This lecture is about a small binder of 90 residues and its target, a DUF4404 domain-containing protein from Chlorobiaceae. Structures and outcomes alike are computed, not measured: each verdict on binding is a prediction that rests on how good a modelled interface looks. Whether any of these designs really binds is unknown.

The target's sequence: MEKQKLQELLEELHKELEQTSAVDESTTERLEALKADIGRFVKNEASLEECDEGFQENLRDAVSDFEVQHPKLSMAIQYVLDNLARMGF

The starting design's sequence: SPFHNLRPLSLEDPAEGRSSFLEAAARRSGEEREALERAARYVGAYAEYGRDDPSFLRLMLEYLTFLEEEGFIRAEKAREAVESLARRAQ

The predicted pose of the binder on its target:
């Protein structure tokens, strides 16, 4: 089921974010902000209906931001985005 | 099937794996081209940096499978080659 898969991907992305670190403050702040945002879905503090355009824009920015230095993370984010597109978001 | 025209990938050379998806992308446009270009970057990153990380391989295979199943790309010969290489490395 598409909602169940998206939830699983958000949980996997959150786990990847927890294991990702950066040497510079700017990237660390971006990682922490994204981790908090994704964490809301993992902790059941937000519903999947809250994956609005603003959330998606943040994810698209993150794909670009992490593509070079954190390609596994960037791929995990892109996978979430493409699943959101499949669901009609 | 466009998958039959994709030459087998060797991920022992990162440039070769990436090049196979880029060659496929060059014959496409729009969303399919963009998805193939992304796939090229991720396969290249796996081949260069991710070979020792089973979770990287698993994620990449899941993502490539998803792209093919949803019609974003039609180049799954690269996925088959990556799976074969990963099984031999185990």

In the model, the binder lays its second and third helices against the target. From helix 2, Arg38 packs on the target's Gln78 and forms a salt bridge with its Asp82, Arg41 pairs with Glu67, Tyr42 covers Ser74, Met75 and Gln78, and Ala45 rests on Pro71. In the loop that follows, Asp53 forms a salt bridge with the target's Lys72. Helix 3 then supplies Ser55, hydrogen-bonded to Lys72, and a largely greasy row: Phe56, Leu59, Met60, Tyr63 and Phe66, centred on the target's Met75 and Tyr79. Tyr63 also hydrogen-bonds to Asp82, and Glu70 closes the far end with a salt bridge to Arg86.

Each mutant is compared with the parent sequence, meaning the best design so far. A mutant predicted to be better becomes the new parent.

Q: Kindly let me know what you would expect Arg38 to Tyr in helix 2, together with Phe56 to Gln in helix 3, to do to the strength of binding, if anything.

A: Probably weaken it, and by a large margin, so the parent sequence stays. Arg38 had packed on the target's Gln78 and paired with Asp82, while Phe56 covered Pro71, Lys72 and Met75. The mutant's placement is too uncertain to read new contacts. One inference is that Tyr, being uncharged, cannot replace the salt bridge, but the two changes are not separated.

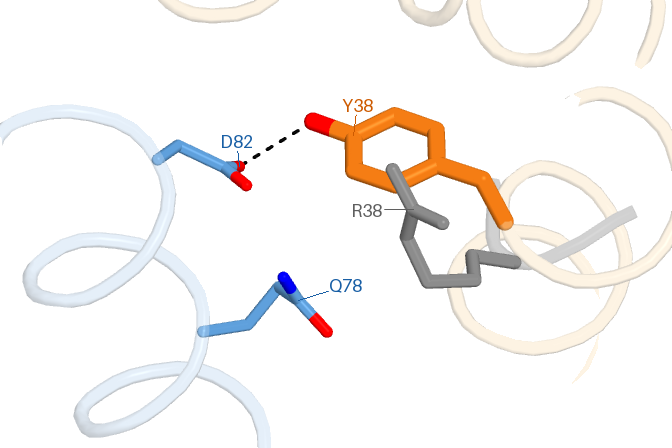
Arg38 to Tyr, with the old side chain in gray, the new one in orange and the target's Gln78 and Asp82 in blue. Only one of the repeated predictions is pictured each time, with dashes for its possible hydrogen bonds; the text counts only contacts that most of the models share.

Q: Is the mutant with Ala45 to Val in helix 2, Glu70 to Tyr in helix 3 and Phe72 to Tyr in the loop beyond it worse at binding the target than the parent sequence?

A: Yes, it is predicted to be far worse, and it is dropped. Val45 still packs on the target's Pro71. Tyr70 still lies on Arg86 but loses the salt bridge, and Tyr72 gives up a marginal contact with Asp82. Elsewhere, Arg41 and Tyr42 lose packing on Glu67 and Ser74, while the backbone of Glu62 gains a hydrogen bond to Tyr79. Losing the negative charge opposite Arg86 may matter, though three changes share the result.

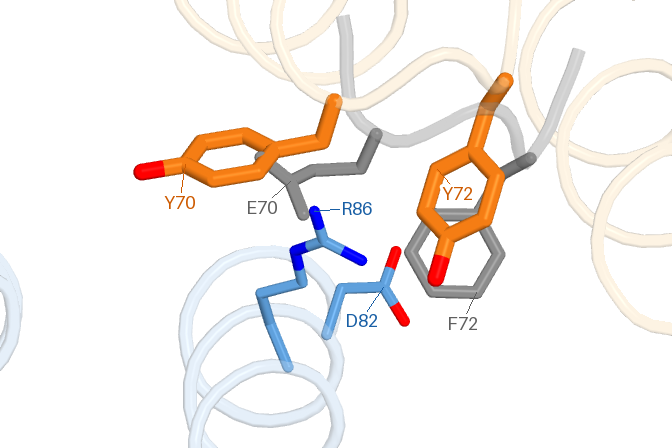
Glu70 to Tyr and Phe72 to Tyr, shown with the target's Asp82 and Arg86.

Q: Is the mutant with Leu59 to Met and Tyr63 to Ala, both in helix 3, predicted to strengthen or weaken binding to the target?

A: It is predicted to weaken it greatly, and the parent sequence is kept. Met59 still packs on the target's Met75 and Ala76, trading Tyr79 for Lys72. Ala63 keeps only a trace of contact with Tyr79, where Tyr63 had packed on Met75 and Tyr79 and hydrogen-bonded to Asp82. Ala is far smaller and has no polar group to offer, which plausibly contributes. In helix 2, Tyr49 gains packing on Pro71, while Arg41, Tyr42 and Ala45 each lose a packing contact.

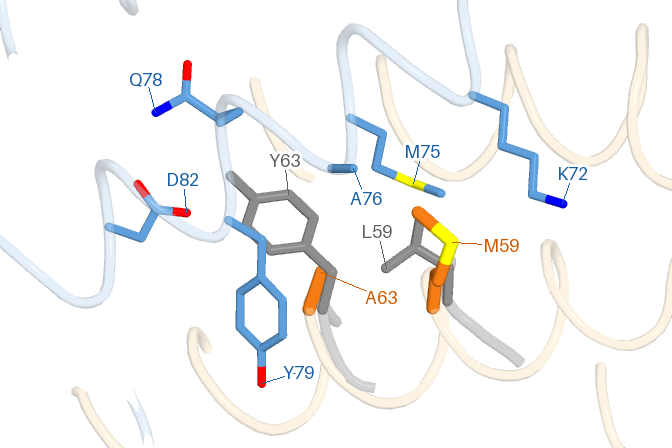
Leu59 to Met and Tyr63 to Ala, shown with the target's Lys72, Met75, Ala76, Gln78, Tyr79 and Asp82.

Q: Good or bad for binding: Phe56 to Tyr with Phe66 to Met, two changes along helix 3?

A: Bad, by a wide margin in the prediction, so neither is carried forward. Tyr56 keeps the target's Lys72 and Met75 but loses Pro71. Met66 keeps Tyr79, Asp82 and Arg86 but loses Asn83. Tyr63 also stops packing on Met75, and Glu62 now sits near the like-charged Glu12. A new salt bridge from Glu69 to Arg86 does not rescue the mutant. Met has no aromatic ring to spread over the surface, which may be part of the reason.

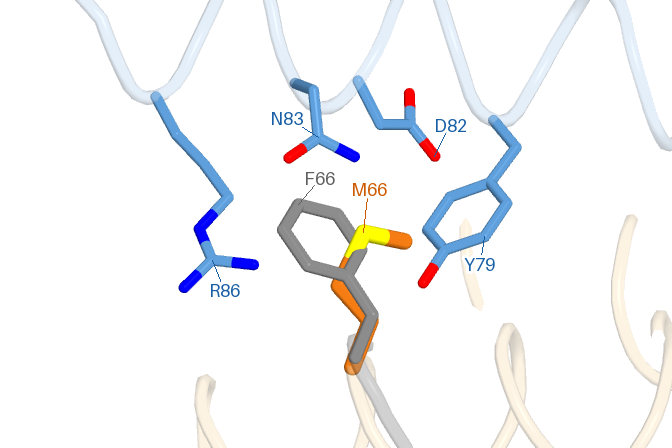
Phe66 to Met, shown with the target's Tyr79, Asp82, Asn83 and Arg86.

Q: In deciding which designs to keep, should we expect the mutant with Tyr42 to Lys in helix 2 and Leu67 to Arg in helix 3 to bind the target worse than the parent sequence?

A: Yes, far worse by prediction, and the parent sequence remains. Tyr42 had packed on the target's Ser74, Met75 and Gln78, whereas Leu67 only grazed Asp82. The model does not settle on a placement for the new side chains, so the contacts cannot say which change does the harm, or how.

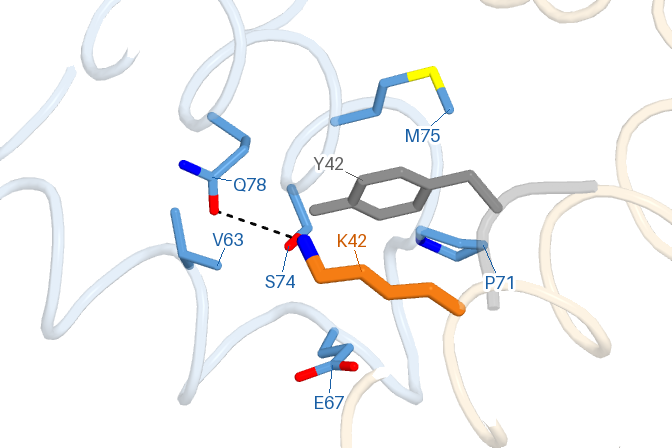
Tyr42 to Lys, shown with the target's Val63, Glu67, Pro71, Ser74, Met75 and Gln78.

Q: Would Gly17 to Ala in helix 1, with Tyr49 to Glu in helix 2, strengthen how the binder grips the target?

A: Yes, it is predicted to strengthen binding, and both changes enter the parent sequence. Neither original residue had a steady contact with the target. Ala17 still has none, and Glu49 just grazes Pro71. The larger shift is in Arg38, which leaves Gln78 and Asp82 to pack on Val63 and pair with Glu67, while Tyr42 loses Gln78. These contacts do not clearly explain the gain.

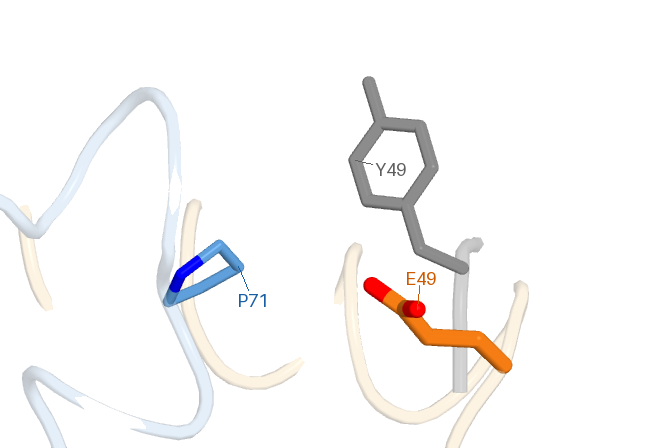
Tyr49 to Glu, shown with the target's Pro71.

Q: Kindly let me know what you would expect Phe66 to His and Glu69 to Arg, both in helix 3, to do to the strength of binding, if anything.

A: Probably weaken it, and severely, so the parent sequence is unchanged. In this parent Phe66 packs on the target's Asp82; His66 keeps that and adds Tyr79. Glu69, however, had a salt bridge with Arg86, and Arg69 has no steady contact. Putting a positive charge where a negative one had faced Arg86 is a likely handicap. Arg38 also returns to Gln78, giving up Val63 and Glu67, while Glu49 and Tyr63 gain packing on Pro71 and Tyr79.

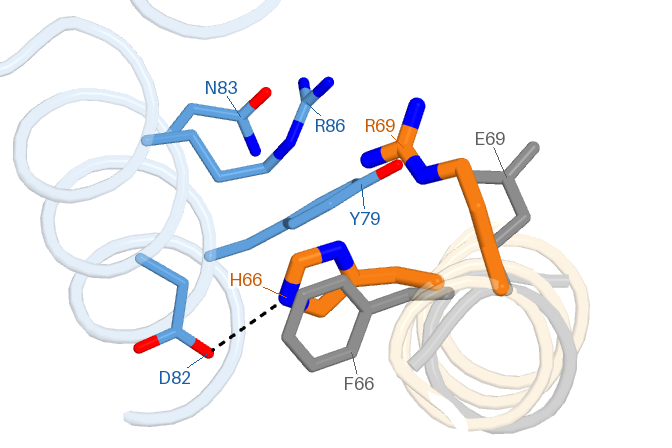
Phe66 to His and Glu69 to Arg, with the old binder laid onto the new pose, beside the target's Tyr79, Asp82, Asn83 and Arg86.

Q: Is the mutant with Asp53 to Tyr in the loop before helix 3 and Phe66 to His within that helix worse at binding the target than the parent sequence?

A: Yes, it is predicted to be far worse, and it is set aside. Asp53 had formed a salt bridge with the target's Lys72, and Phe66 had packed on Asp82. No dependable arrangement emerges for the replacements. Uncharged Tyr cannot restore the salt bridge, a plausible cost, but His66 arrives at the same time and the blame cannot be divided.

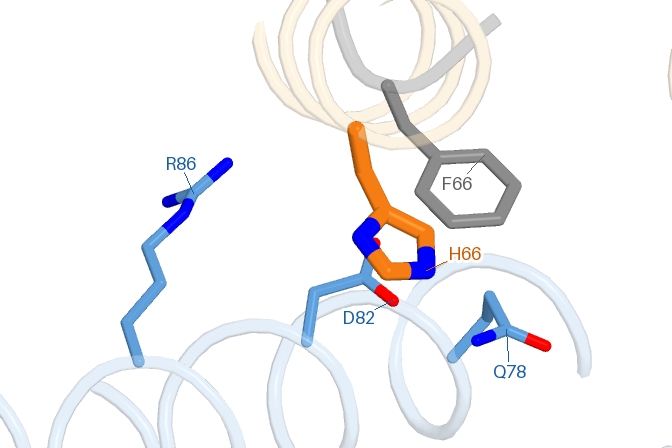
Phe66 to His, with the variant laid onto the earlier design's pose, beside the target's Gln78, Asp82 and Arg86.

Q: Is the mutant with Arg38 to Tyr in helix 2, and Ser55 to Ala and Phe56 to His in helix 3, predicted to strengthen or weaken binding to the target?

A: It is predicted to weaken it, again by a lot, and the parent sequence holds. Arg38 had packed on the target's Val63 and Glu67 and paired with Glu67, Ser55 had hydrogen-bonded to Lys72, and Phe56 had covered Lys72 and Met75. The new positions are not modelled reliably. The mutant removes a charge and a hydroxyl that had partners on the target, which may explain some of the loss, but not how much each change costs.

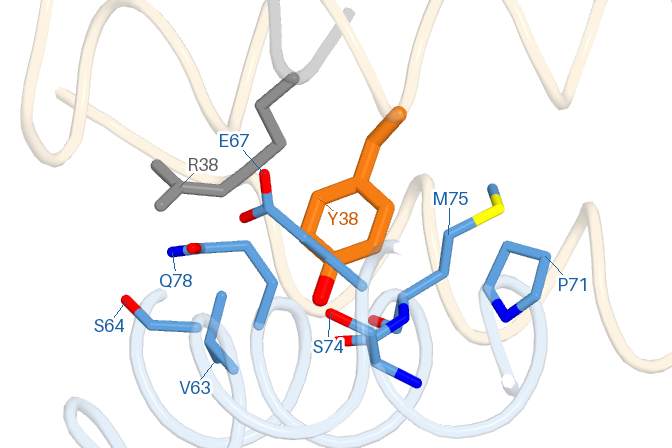
Arg38 to Tyr, with the variant laid onto the earlier design's pose, beside the target's Val63, Ser64, Glu67, Pro71, Ser74, Met75 and Gln78.

Q: Good or bad for binding: Asp53 to Gln in the loop, with Leu59 to Phe and Phe66 to Leu in helix 3?

A: Bad, and strongly so in the prediction; nothing is carried forward. Asp53 had paired with the target's Lys72, Leu59 had packed on Lys72, Met75, Ala76 and Tyr79, and Phe66 had touched Asp82. The mutant's own contacts are too uncertain to interpret. Gln is polar but neutral, so a lost salt bridge is one reasonable suspect among three changes.

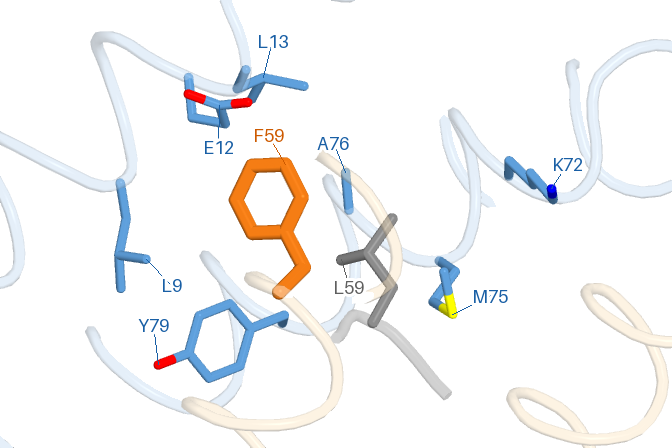
Leu59 to Phe, shown with the target's Leu9, Glu12, Leu13, Lys72, Met75, Ala76 and Tyr79.

Q: Should we keep the parent sequence because the mutant with Pro2 to Asn near the start of the chain, Met60 to Leu in helix 3 and Val82 to Ile in helix 4 would bind the target worse?

A: No, the mutant is predicted to bind better, and it becomes the new parent sequence. Positions 2 and 82 have no steady contact with the target before or after. Leu60 packs on Met75 just as Met60 did, one greasy side chain for another. Around them, Arg38 and Tyr42 regain Gln78 and Glu49 packs on Pro71, while Arg38 gives up Val63 and Glu67. The contacts do not show which change helps.

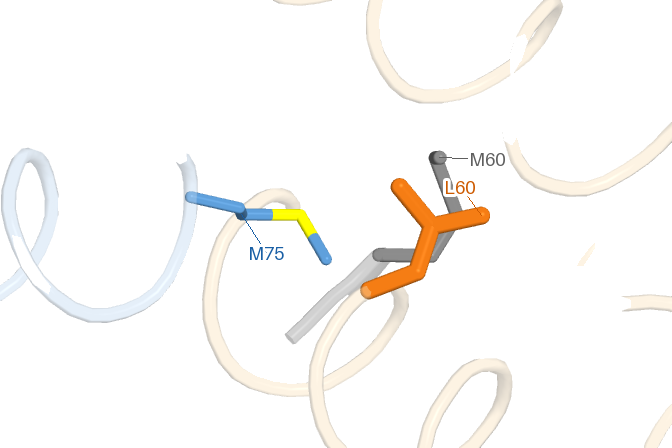
Met60 to Leu, shown with the target's Met75.

Q: Would Arg58 to Asn and Glu70 to Asp, both in helix 3, strengthen how the binder grips the target?

A: No, the grip is predicted to weaken, plainly though not drastically, and the parent sequence stays. Arg58 had only brushed the target's Glu12, and Asn58 loses even that. Asp70 preserves both the packing and the salt bridge with Arg86. Glu62 gains a hydrogen bond to Tyr79, but Phe72 no longer packs on Arg86. Asp is shorter than Glu, which might make the pairing less favorable, yet the contacts alone do not settle it.

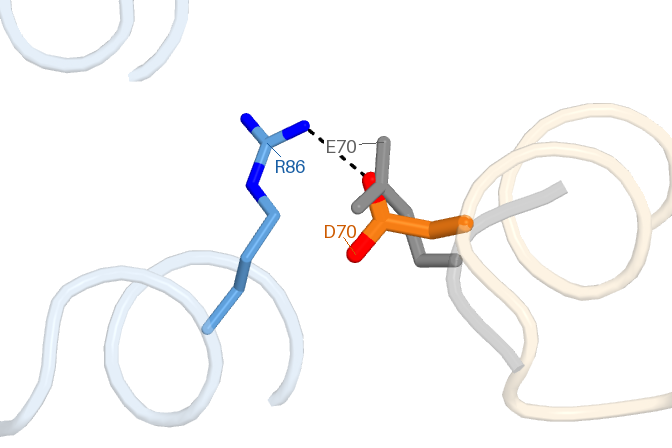
Glu70 to Asp, shown with the target's Arg86.

Q: Kindly let me know what you would expect Tyr63 to Asp with Phe66 to Val, one helical turn apart in helix 3, to do to the strength of binding, if anything.

A: Probably weaken it, by a large amount, so both are left behind. Tyr63 had packed on the target's Met75, Gln78, Tyr79 and Asp82 and hydrogen-bonded to Asp82; Phe66 had packed on Tyr79, Asp82 and Asn83. The model gives no trustworthy position for either replacement. A negative charge brought towards the target's own Asp82 is likely to be unwelcome, though the smaller Val66 may share the blame.

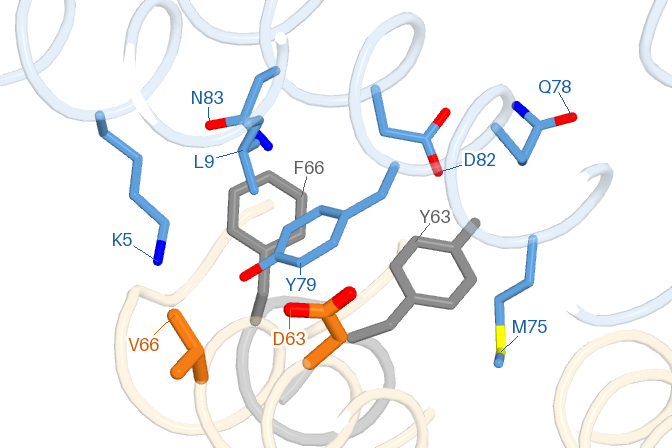
Tyr63 to Asp and Phe66 to Val, with the variant laid onto the earlier design's pose, beside the target's Lys5, Leu9, Met75, Gln78, Tyr79, Asp82 and Asn83.

Q: Is the mutant with Leu60 to Phe and Glu62 to Gln, both in helix 3, worse at binding the target than the parent sequence?

A: Yes, it is predicted to be far worse, and the parent sequence survives. Phe60 still packs on the target's Met75, and Gln62 packs more firmly on Tyr79 than Glu62 did. The losses lie nearby: Tyr42 drops its packing on Ser74 and its hydrogen bond to that residue's backbone, and Leu59 swaps Tyr79 for Lys72. Perhaps the bulkier ring at 60 disturbs its neighbours, but the pair is not separated.

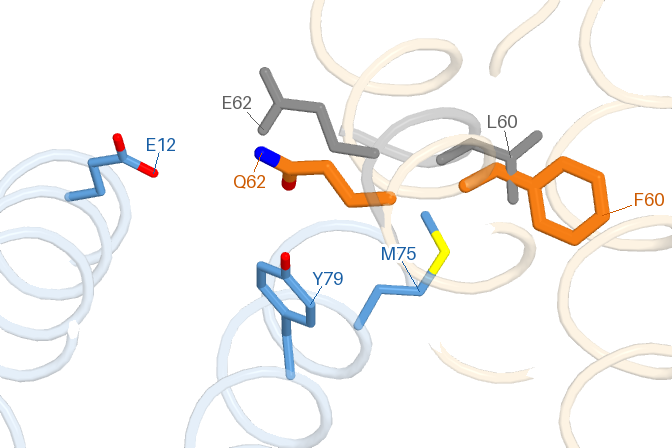
Leu60 to Phe and Glu62 to Gln, shown with the target's Glu12, Met75 and Tyr79.

Q: Is the mutant with Pro14 to Leu in helix 1 and Ser29 to Glu in a loop predicted to strengthen or weaken binding to the target?

A: It is predicted to strengthen it, and both changes join the parent sequence. Neither position has a steady contact with the target, before or after. The only listed difference is a loss, as Phe56 stops packing on Pro71. The contacts therefore do not explain the improvement. An effect on the binder's own fold is possible, but nothing here demonstrates it.

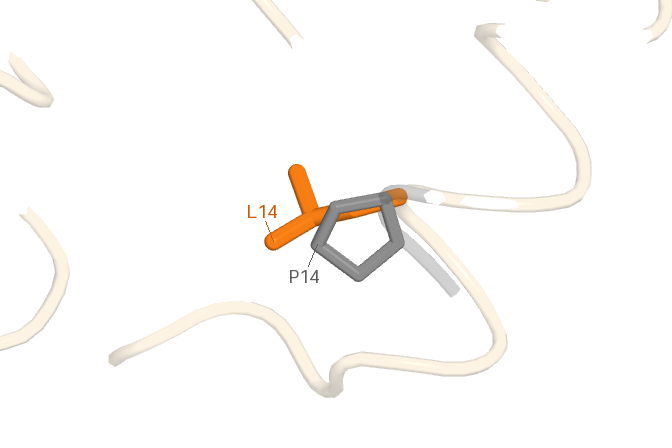
Pro14 to Leu, with no target residue close enough to be drawn.

Q: Good or bad for binding: Tyr42 to Arg in helix 2, with Leu59 to Met and Glu62 to Arg in helix 3?

A: Neither good nor bad; predicted binding stays about the same, and the parent sequence is retained. Arg42 hydrogen-bonds to the target's Ser74 and packs on Ser74 and Met75, but loses Gln78. Met59 gives up Tyr79 and gains Glu16 and Lys72. Arg62 keeps Tyr79, adds a backbone hydrogen bond to it, and forms a salt bridge with Glu12, where Glu62 had been a like charge. That better charge match may offset losses elsewhere, even with Lys5 close by.

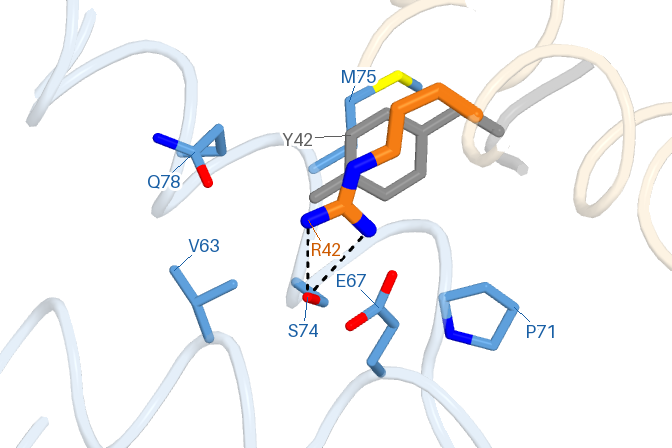
Tyr42 to Arg, shown with the target's Val63, Glu67, Pro71, Ser74, Met75 and Gln78.

Q: When choosing what to keep, should we expect the mutant with Phe56 to Trp and Phe66 to Thr, both in helix 3, to bind the target worse than the parent sequence?

A: Yes, worse than the parent by prediction, a plain loss but not an extreme one, so neither change is kept. Trp56 packs on the target's Pro71 and Lys72 but loses Met75. Thr66 packs on Tyr79 and hydrogen-bonds to it, yet loses Asp82 and Asn83. Glu49 and Phe72 also lose packing on Pro71 and Arg86. Thr is much smaller than Phe and probably covers less of the target, though Trp56 may contribute too.

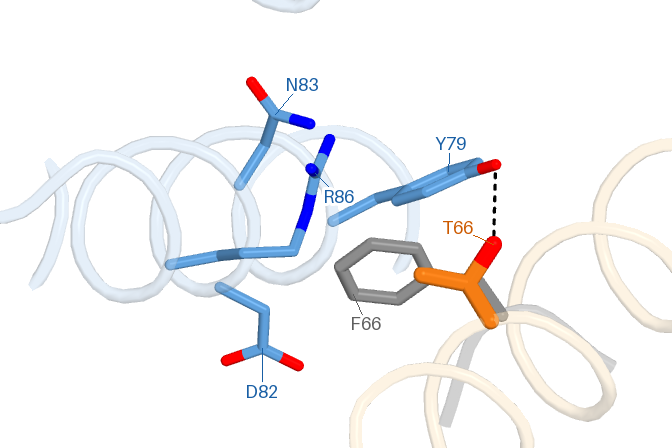
Phe66 to Thr, shown with the target's Tyr79, Asp82, Asn83 and Arg86.

Q: Would Leu14 to Pro in helix 1, with Leu60 to Met in helix 3, strengthen how the binder grips the target?

A: No, predicted binding stays roughly where it was, and the parent sequence is kept. Both changes restore residues from the starting design. Pro14 has no steady contact, and Met60 packs on the target's Met75 as Leu60 did. Arg41 gains packing on Glu67 and Phe56 regains Pro71, with no clear benefit. Leu and Met are both greasy and similar in size, so near equivalence at 60 is a reasonable reading.

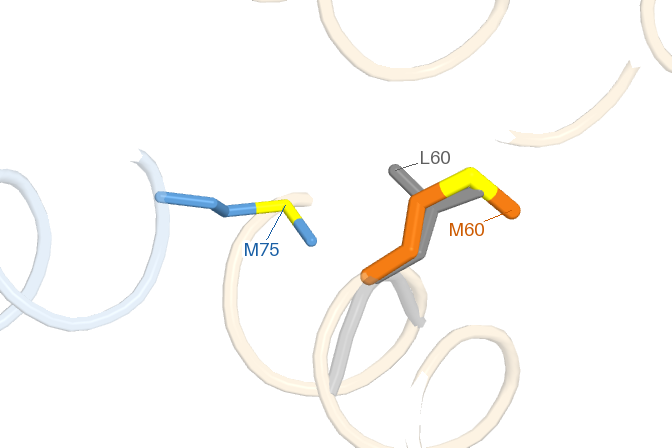
Leu60 to Met, shown with the target's Met75.

The overall best is therefore the parent sequence that carries Pro2 to Asn, Pro14 to Leu, Gly17 to Ala, Ser29 to Glu, Tyr49 to Glu, Met60 to Leu and Val82 to Ile. It is predicted to bind far better than the starting design. Of these seven residues, only Glu49 and Leu60 touch the target in the model, on Pro71 and Met75.

The final design's sequence: SNFHNLRPLSLEDLAEARSSFLEAAARREGEEREALERAARYVGAYAEEGRDDPSFLRLLLEYLTFLEEEGFIRAEKAREAIESLARRAQ

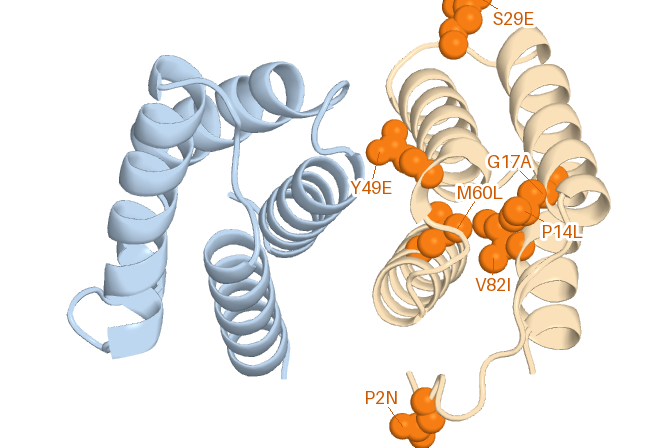
The whole final complex, with the target in pale blue, the binder in pale orange and the side chains that differ from the start as orange spheres.

So what does this target want from a binder? The predictions favor a greasy, partly aromatic centre on helix 3, facing the target's Met75 and Tyr79. Phe is the safest choice at 56 and 66, since every mutant that replaces either is predicted to be worse, although always alongside another change. Tyr63 offers both a ring and a hydrogen bond to Asp82, and the mutants with Ala or Asp there fare badly. Leu or Met seems to suit 60, while Phe there is doubtful. Position 59 favors Leu but may accept Met.

Around that centre, the predictions favor matched charges: Arg38 towards Asp82 or Glu67, Asp53 towards Lys72, and Glu70 towards Arg86. Ser55 is worth keeping for its hydrogen bond to Lys72. Tyr42 is a sound default; Arg is tolerated in one combination, while Lys appears in a mutant that fails badly. Position 62 remains open, since Arg can pair with Glu12 without a predicted net gain.

What to avoid is neutralising or reversing a paired charge, shrinking the aromatic residues, or placing a negative charge beside Asp82. Finally, all three predicted improvements include changes that do not touch the target, so residues away from the interface deserve attention too, even when the contacts cannot say why.